# Reading a Nanobody Interface on a Small Zinc-Binding Protein

Cys22 of the target is a good place to begin. It sits in a Cys-Thr-Ser-Cys stretch with Cys19, the kind of spacing that commonly holds a zinc ion, and four residues of the starting binder converged on it. The target is a small zinc finger protein, HVO-2753-like, with a zinc-binding pocket domain, from the TACK group of archaea; the sequence shown may be one domain of a longer protein.

Target sequence: MSKERLVFKLLPVDREVFCTSCGRKVTYERGIVAFKCPNCGEAIIVRCSICRKQANEYVCPNCGFTGP

The binder is a nanobody, a single antibody domain that recognizes its target mainly through three loops, CDR1, CDR2 and CDR3. Residues are numbered sequentially along each chain as shown, not by an antibody scheme.

Starting binder: QVQLQESGGGLVQPGGSLRLSCAASGSTSNIFIMGWYRQAPGKQREQVATINIADNTYYADSVKGRFTISRDNAKNTVYLQMNSLKPEDTAVYYCNAKTYKSIYYQEESWGQGTQVTVSS

Predicted complex (target, then binder):
Amino acid sequence: MSKERLVFKLLPVDREVFCTSCGRKVTYERGIVAFKCPNCGEAIIVRCSICRKQANEYVCPNCGFTGP
Amino acid sequence: QVQLQESGGGLVQPGGSLRLSCAASGSTSNIFIMGWYRQAPGKQREQVATINIADNTYYADSVKGRFTISRDNAKNTVYLQMNSLKPEDTAVYYCNAKTYKSIYYQEESWGQGTQVTVSS
């Protein structure tokens, strides 16, 4: 299973996916990262390739935790 | 449900300015990103500018330095200040909001759109 399919385990298969930082649709984009919010665990943080490259911060939509 | 109402579109000469507004109503507490998209005739809708709950802003390369997204203090209204307008900015501009529903479910809402026409 490719690294892209590991990210797939956290994301819904039947819905569009948006970058948590910038709102870009990344449903079919390669090079994204997805993980549970490290503070609350109740939201999936999605970082598009652009926001990862630029080190743009994210804010958890559930609890407000800010990272990277 | 979130309802979005755009205003401020119109006809303007090249080099001119317009300010778009988008008011959100309904279940607005879970909006985590608002922004503007545009669609010119025969083209796909494209993201223009977005603002998140931390007031971080993101812009399409084609509008950087010319357009500014901002939000009021109550965070229910976003604005798009469009300066140095070019004919290629002609499009229907749509407000968009992304709402967090649950760990695996996000929704987006769209306004009806406002026409911006840049021509001499």

Every structure and every outcome below was computed by a prediction model; nothing has been confirmed at the bench.

In the starting complex, the binder's Ile33 packed against target Cys22 and Gly23, and Tyr58 lay against Ser21, Cys22 and Asn56. Gln47 and Thr50 each hydrogen-bonded to the backbone of Cys22. From CDR3, Lys98 rested on Phe18 and Gly23, Tyr100 on Ala43, Pro61 and Asn62, and Ile103 on a patch that included Ala43 and Ile44. Each design below made one substitution in the incumbent, the best binder so far.

## 1. Alanine 54 to arginine

Position 54 lies in CDR2 of the binder. In the starting design, the small Ala54 made only passing contact with target Val59.

From what the model says, alanine 54 to arginine likely enhanced binding, and this design became the incumbent.

Arg54 now packed on Glu57, Val59 and Thr66 and formed a salt bridge with Glu57. The likely reason is charge: a positive side chain met a negative one that alanine could not engage. Some neighboring contacts also shifted, with Tyr100 gaining a hydrogen bond to Thr20 while losing one to the backbone of Glu42.

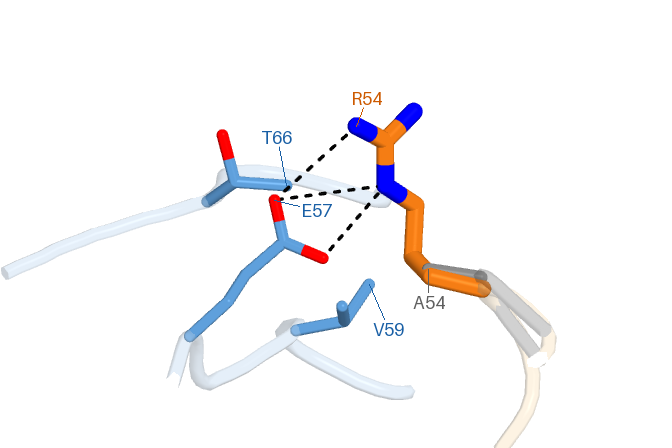
Alanine 54 to arginine, with the old side chain in gray, the new one in orange, and target residues Glu57, Val59 and Thr66 in blue. Only one of the repeated predictions is pictured each time, with dashes for its possible hydrogen bonds; the text follows the consensus of the predictions, so the two can differ.

## 2. Tyrosine 105 to phenylalanine

Tyr105, in CDR3, packed on target Pro12 and Arg15 in the incumbent. The substitution removed its hydroxyl group and kept the aromatic ring.

Engineered into the incumbent, tyrosine 105 to phenylalanine was predicted to preserve binding to the target. The incumbent stayed in place.

Phe105 still packed on Arg15, though no longer on Pro12. Since the ring remained, the hydroxyl was probably not doing much here. Elsewhere, Tyr100 regained its hydrogen bond to the backbone of Glu42 but lost the one to Thr20.

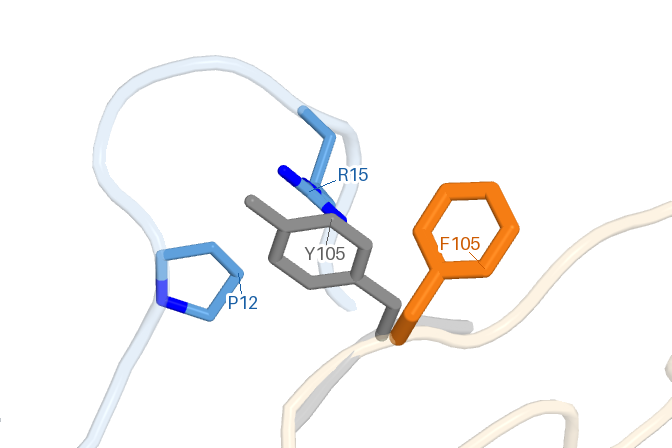
Tyrosine 105 to phenylalanine, with target residues Pro12 and Arg15.

## 3. Lysine 98 to glycine

Lys98, near the start of CDR3, packed on target Phe18 and Gly23. The substitution exchanged its long, positively charged side chain for a single hydrogen atom.

The binder with lysine 98 to glycine was predicted to be a much weaker hit than the incumbent, which was kept.

The model did not settle on a trustworthy placement for this binder, so its new contacts cannot be read. The loss of the long lysine side chain beside Phe18 is a plausible cause.

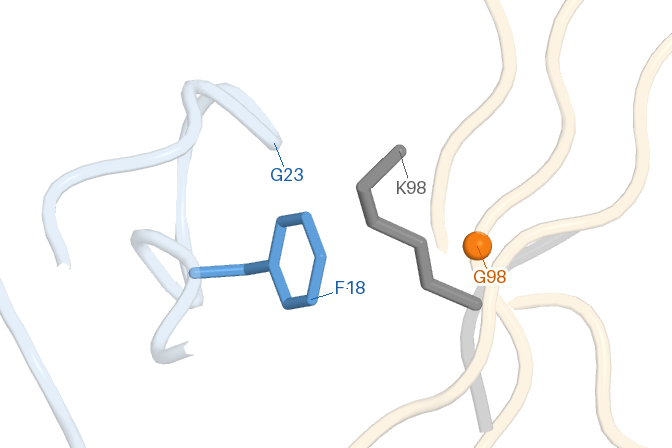
Lysine 98 to glycine, with target residues Phe18 and Gly23.

## 4. Arginine 54 to tyrosine

In the incumbent, Arg54 packed on target Glu57, Val59 and Thr66 and held the salt bridge with Glu57. Tyrosine is also large, but it is aromatic and uncharged.

After arginine 54 to tyrosine, the binder was predicted to bind far more loosely, and the incumbent was retained.

Tyr54 packed only on Val59. Size alone did not replace what arginine had offered, and the likeliest loss is the positive charge facing Glu57.

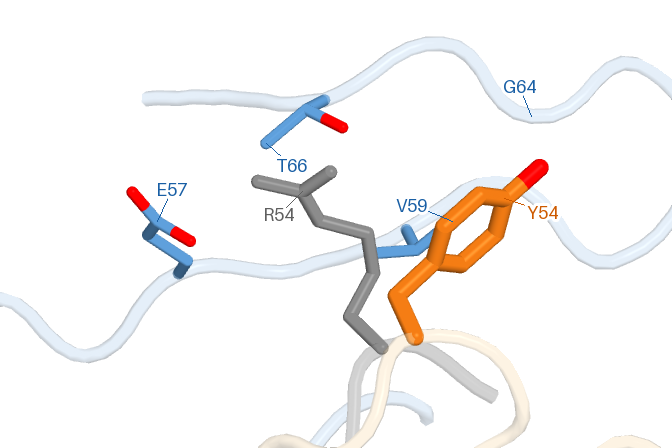
Arginine 54 to tyrosine, with target residues Glu57, Val59, Gly64 and Thr66.

## 5. Tyrosine 105 to arginine

The incumbent's Tyr105 touched target Pro12 and Arg15. This substitution exchanged the aromatic ring for a long, positively charged side chain.

With tyrosine 105 to arginine, the binder's engagement with the target was predicted to be preserved. The incumbent did not change.

Arg105 sat close to Arg15, a like charge that would normally be unwelcome. Other contacts moved in both directions: Gln47 gained a hydrogen bond to the backbone of Arg24, while Ile33 lost its packing on Cys22. Perhaps the gains offset the losses, or perhaps position 105 simply matters little.

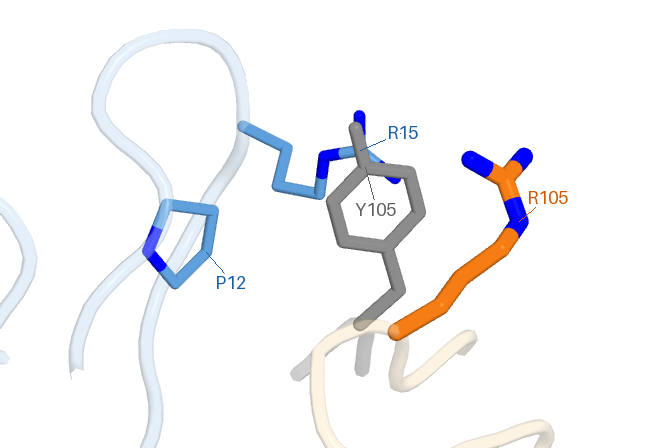
Tyrosine 105 to arginine, with target residues Pro12 and Arg15.

## 6. Threonine 99 to isoleucine

Thr99 lies in CDR3 between Lys98 and Tyr100, and it had no lasting contact with the target. Isoleucine is bulkier and more oily.

If threonine 99 to isoleucine were tested, it should come out ahead of the incumbent, according to the prediction. It was carried forward as the new incumbent.

Ile99 made no lasting target contact either. Around it, Gln47 both packed on Arg24 and hydrogen-bonded to its backbone, and Asn56 packed on Glu57; in exchange, Phe32 left Thr20, Ile33 left Cys22, and Asn52 lost a hydrogen bond to the backbone of Ser21. These mixed changes do not explain the gain. An indirect effect on the shape of the loop is possible, but unproven.

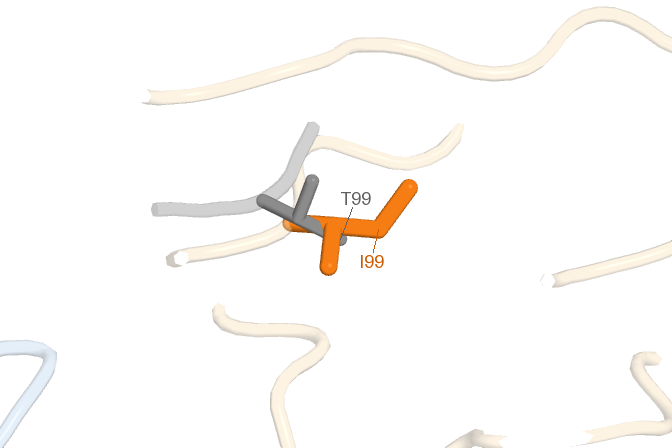
Threonine 99 to isoleucine; no target residue is close enough to be drawn.

## 7. Tyrosine 58 to valine

Tyr58, at the end of CDR2, packed on target Ser21, Cys22 and Asn56 and hydrogen-bonded to the backbone of Glu57. Valine is much smaller and has no polar group.

From what the model says, tyrosine 58 to valine likely diminished binding, so the incumbent stood.

Val58 kept only the packing on Cys22. Ile33 regained Cys22, and Lys98 gained a hydrogen bond to the backbone of Gly23, but Gln47 lost its contacts with Arg24. Valine's lack of polarity may have counted against it, although the contacts alone do not settle the matter.

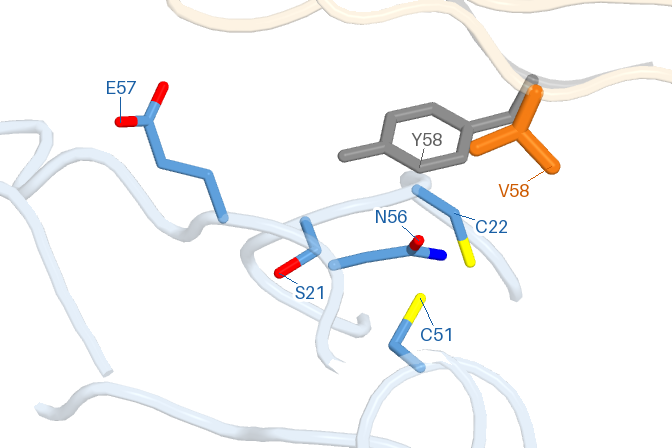
Tyrosine 58 to valine, with target residues Ser21, Cys22, Cys51, Asn56 and Glu57.

## 8. Tyrosine 105 to phenylalanine

This substitution returned in a changed background, since the incumbent now carried Ile99 as well as Arg54. Here Tyr105 packed on target Arg15 alone.

Engineered into this incumbent, tyrosine 105 to phenylalanine was predicted to preserve binding to the target, and nothing was carried forward.

Phe105 packed on Arg15 just as tyrosine had. The shared aromatic ring is the simplest explanation for the similar result.

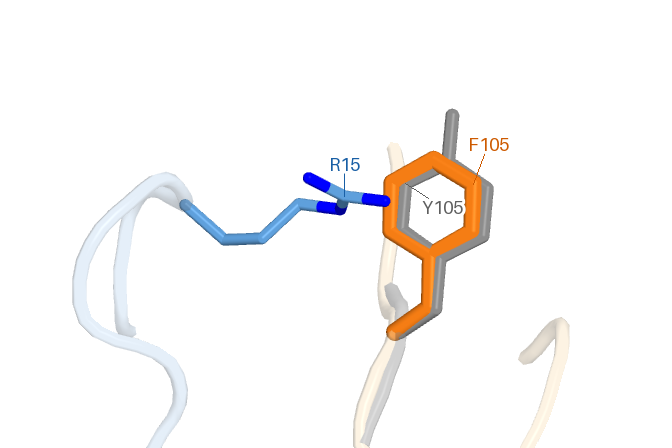
Tyrosine 105 to phenylalanine, with target residue Arg15.

## 9. Glutamine 106 to threonine

Gln106, late in CDR3, only grazed target Phe18 and Ile44. Threonine is shorter and still polar, but carries a methyl group.

The binder with glutamine 106 to threonine was predicted to be a stronger hit than the incumbent, and it took over that role.

Thr106 packed on Phe18. A compact side chain with some oily character may suit this aromatic neighbor better than glutamine did. Tyr104 also gained packing on Pro12, while Ile33 lost Gly23, so the local contact may not be the whole story.

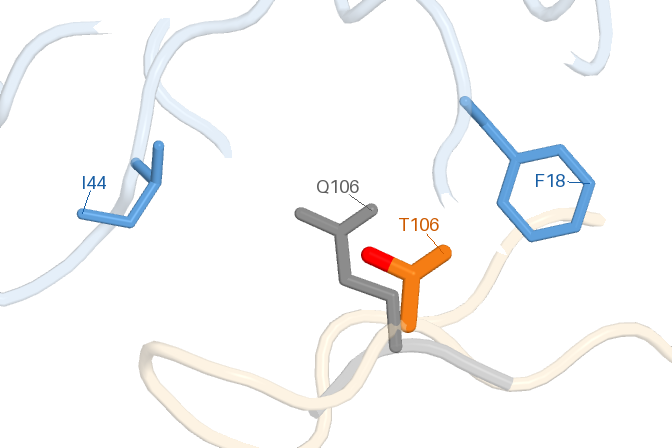
Glutamine 106 to threonine, with target residues Phe18 and Ile44.

## 10. Arginine 54 to serine

Arg54 still packed on target Glu57, Val59 and Thr66, with its salt bridge to Glu57 intact. Serine is small, polar and uncharged.

After arginine 54 to serine, the binder was predicted to bind more loosely, and the incumbent remained.

Ser54 merely brushed Val59. Its polarity was apparently no substitute for arginine's charge and reach. Gln47 also lost its hydrogen bond to the backbone of Arg24, and Tyr104 exchanged Pro12 for Leu10.

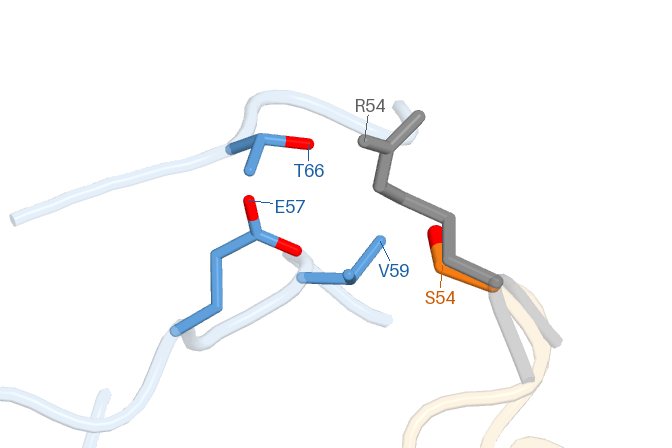
Arginine 54 to serine, with target residues Glu57, Val59 and Thr66.

## 11. Tyrosine 58 to threonine

In the incumbent, Tyr58 packed on target Ser21, Cys22, Cys51 and Asn56 and hydrogen-bonded to the backbone of Glu57. Threonine is about the size of valine, but has a hydroxyl group.

With tyrosine 58 to threonine, the binder's engagement with the target was predicted to be preserved. The incumbent was unchanged.

Thr58 packed only on Cys22, and Gln47 lost its contacts with Arg24, much as in the valine design. Lost contacts therefore cannot by themselves explain valine's poorer result. Threonine's polarity may help, but the backgrounds also differed at position 106.

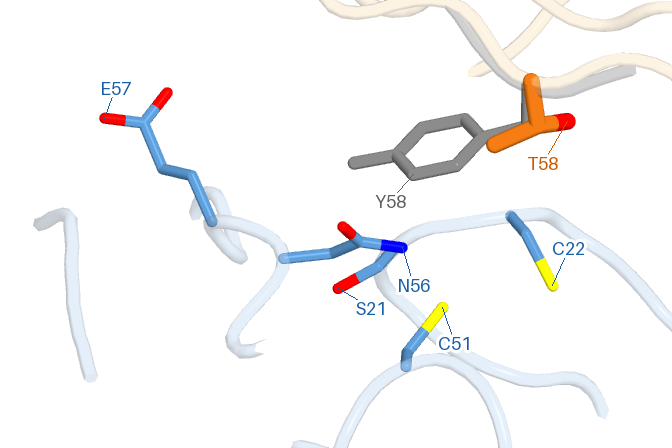
Tyrosine 58 to threonine, with target residues Ser21, Cys22, Cys51, Asn56 and Glu57.

## 12. Arginine 54 to alanine

This substitution restored the original residue at position 54 while keeping Ile99 and Thr106. Before it, Arg54 packed on target Glu57, Val59 and Thr66 and held its salt bridge with Glu57.

If arginine 54 to alanine were tested, it should come out behind the incumbent, the model predicted. The arginine was kept.

Ala54 only skimmed Val59, and Gln47 lost its hydrogen bond to the backbone of Arg24. The likely reason is again the missing charge opposite Glu57, which apparently still mattered after the other changes.

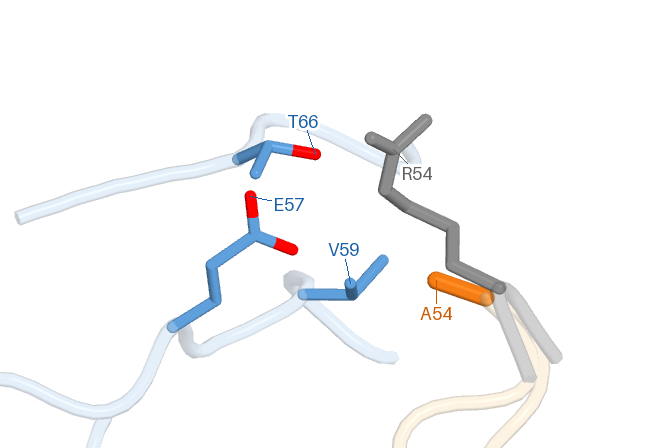
Arginine 54 to alanine, with target residues Glu57, Val59 and Thr66.

## 13. Isoleucine 33 to methionine

Ile33, in CDR1, made light contact along the target's Cys19 to Gly23 stretch. Methionine is also oily, but longer and more flexible.

From what the model says, isoleucine 33 to methionine likely diminished binding, and the incumbent held.

Met33 actually made fuller contact, packing on Cys22 and Gly23, and Asn56 gained a hydrogen bond to Glu57. Yet Tyr58 lost Ser21 and Cys51, and Gln47 lost its hydrogen bond to the backbone of Arg24. Disturbed neighbors may be to blame, but the contacts do not make this certain.

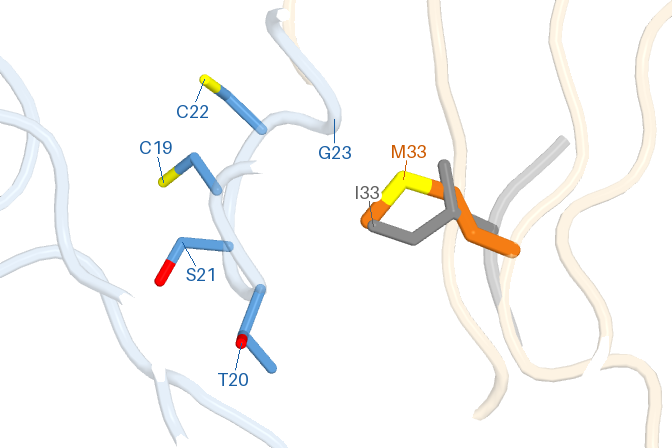
Isoleucine 33 to methionine, with target residues Cys19, Thr20, Ser21, Cys22 and Gly23.

## 14. Isoleucine 33 to glutamate

The same Ile33, lightly touching target residues Cys19 to Gly23, was replaced by a negatively charged side chain.

Engineered into the incumbent, isoleucine 33 to glutamate was predicted to loosen binding to the target severely. It was not carried forward.

No reliable placement emerged, so there are no new contacts to interpret. A plausible reason is the cost of putting a charge where an oily side chain had been.

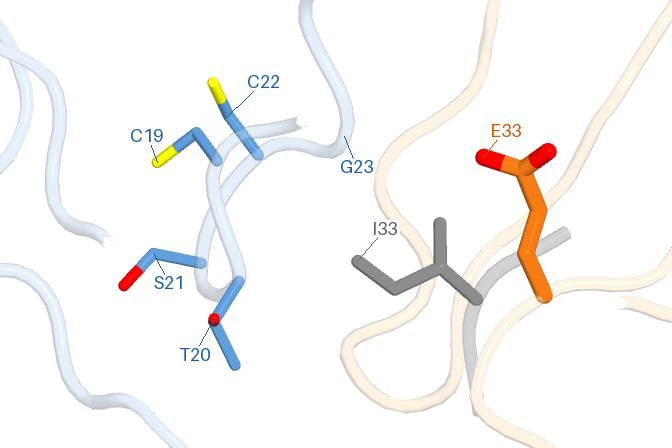
Isoleucine 33 to glutamate, with target residues Cys19, Thr20, Ser21, Cys22 and Gly23.

## 15. Tyrosine 105 to phenylalanine

The incumbent now also carried Thr106, right beside this position. Tyr105 still packed on target Arg15.

The binder with tyrosine 105 to phenylalanine was predicted to be a comparable hit to the incumbent, which stayed as it was.

Phe105 kept the packing on Arg15. The hydroxyl again appeared dispensable, even with a new neighbor.

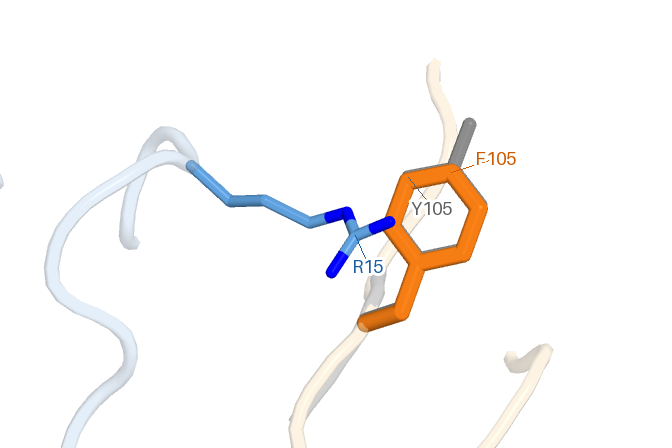
Tyrosine 105 to phenylalanine, with target residue Arg15.

## 16. Asparagine 52 to aspartate

Asn52, in CDR2, only grazed target Val59. Aspartate is almost the same size, but negatively charged.

After asparagine 52 to aspartate, the binder was predicted to bind as before, and the incumbent was kept.

Asp52 lay near Glu57, a like charge that should be mildly unfavorable. Asn56 gained a hydrogen bond to Glu57, while Gln47, Tyr58 and Tyr104 each lost a contact. These changes may roughly have balanced.

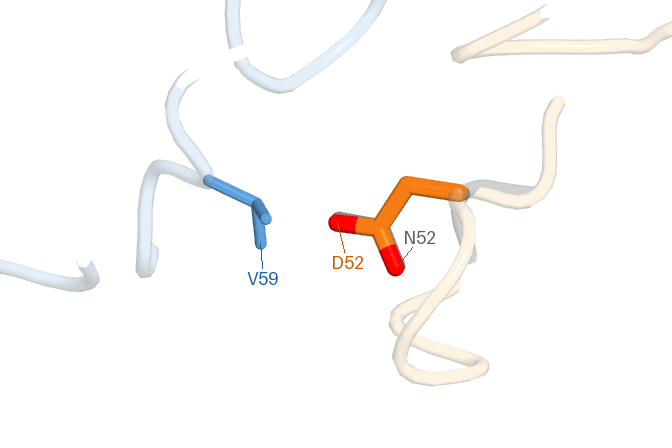
Asparagine 52 to aspartate, with target residue Val59.

## The final design

The best design overall was the one from design 9, carrying arginine 54, isoleucine 99 and threonine 106. It was predicted to bind far better than the starting binder, with a confidently modelled interface.

Final binder: QVQLQESGGGLVQPGGSLRLSCAASGSTSNIFIMGWYRQAPGKQREQVATINIRDNTYYADSVKGRFTISRDNAKNTVYLQMNSLKPEDTAVYYCNAKIYKSIYYTEESWGQGTQVTVSS

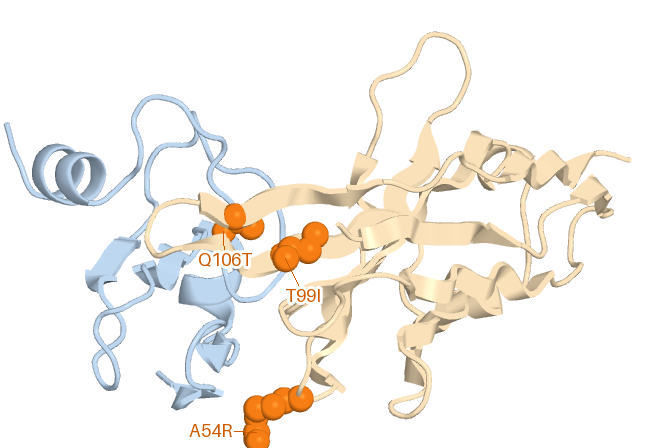
The whole final complex, with the target in pale blue, the binder in pale orange, and the side chains that differ from the start as orange spheres.

## What this target wants from a binder

The predictions favor a positive, far-reaching side chain at binder position 54, opposite target Glu57. Arginine was predicted to outperform alanine, serine and tyrosine there, so neither small size, polarity nor bulk was enough.

Near Cys22, they favor isoleucine at position 33; methionine was predicted to be poorer and glutamate much poorer, so a negative charge is best avoided. Position 58 accepted tyrosine or threonine, but valine fared worse. Beside Phe18, lysine 98 looks important, at least compared with glycine, and a compact threonine suited position 106.

Isoleucine 99 was predicted to help without touching the target, a reminder that contacts do not explain everything. Position 105 tolerated tyrosine, phenylalanine and arginine, and position 52 tolerated aspartate, so neither looks like a promising place to seek large gains. Phe32, Thr50, Tyr100 and Ile103 also line the modelled interface, but they were never varied, so their importance remains an expectation.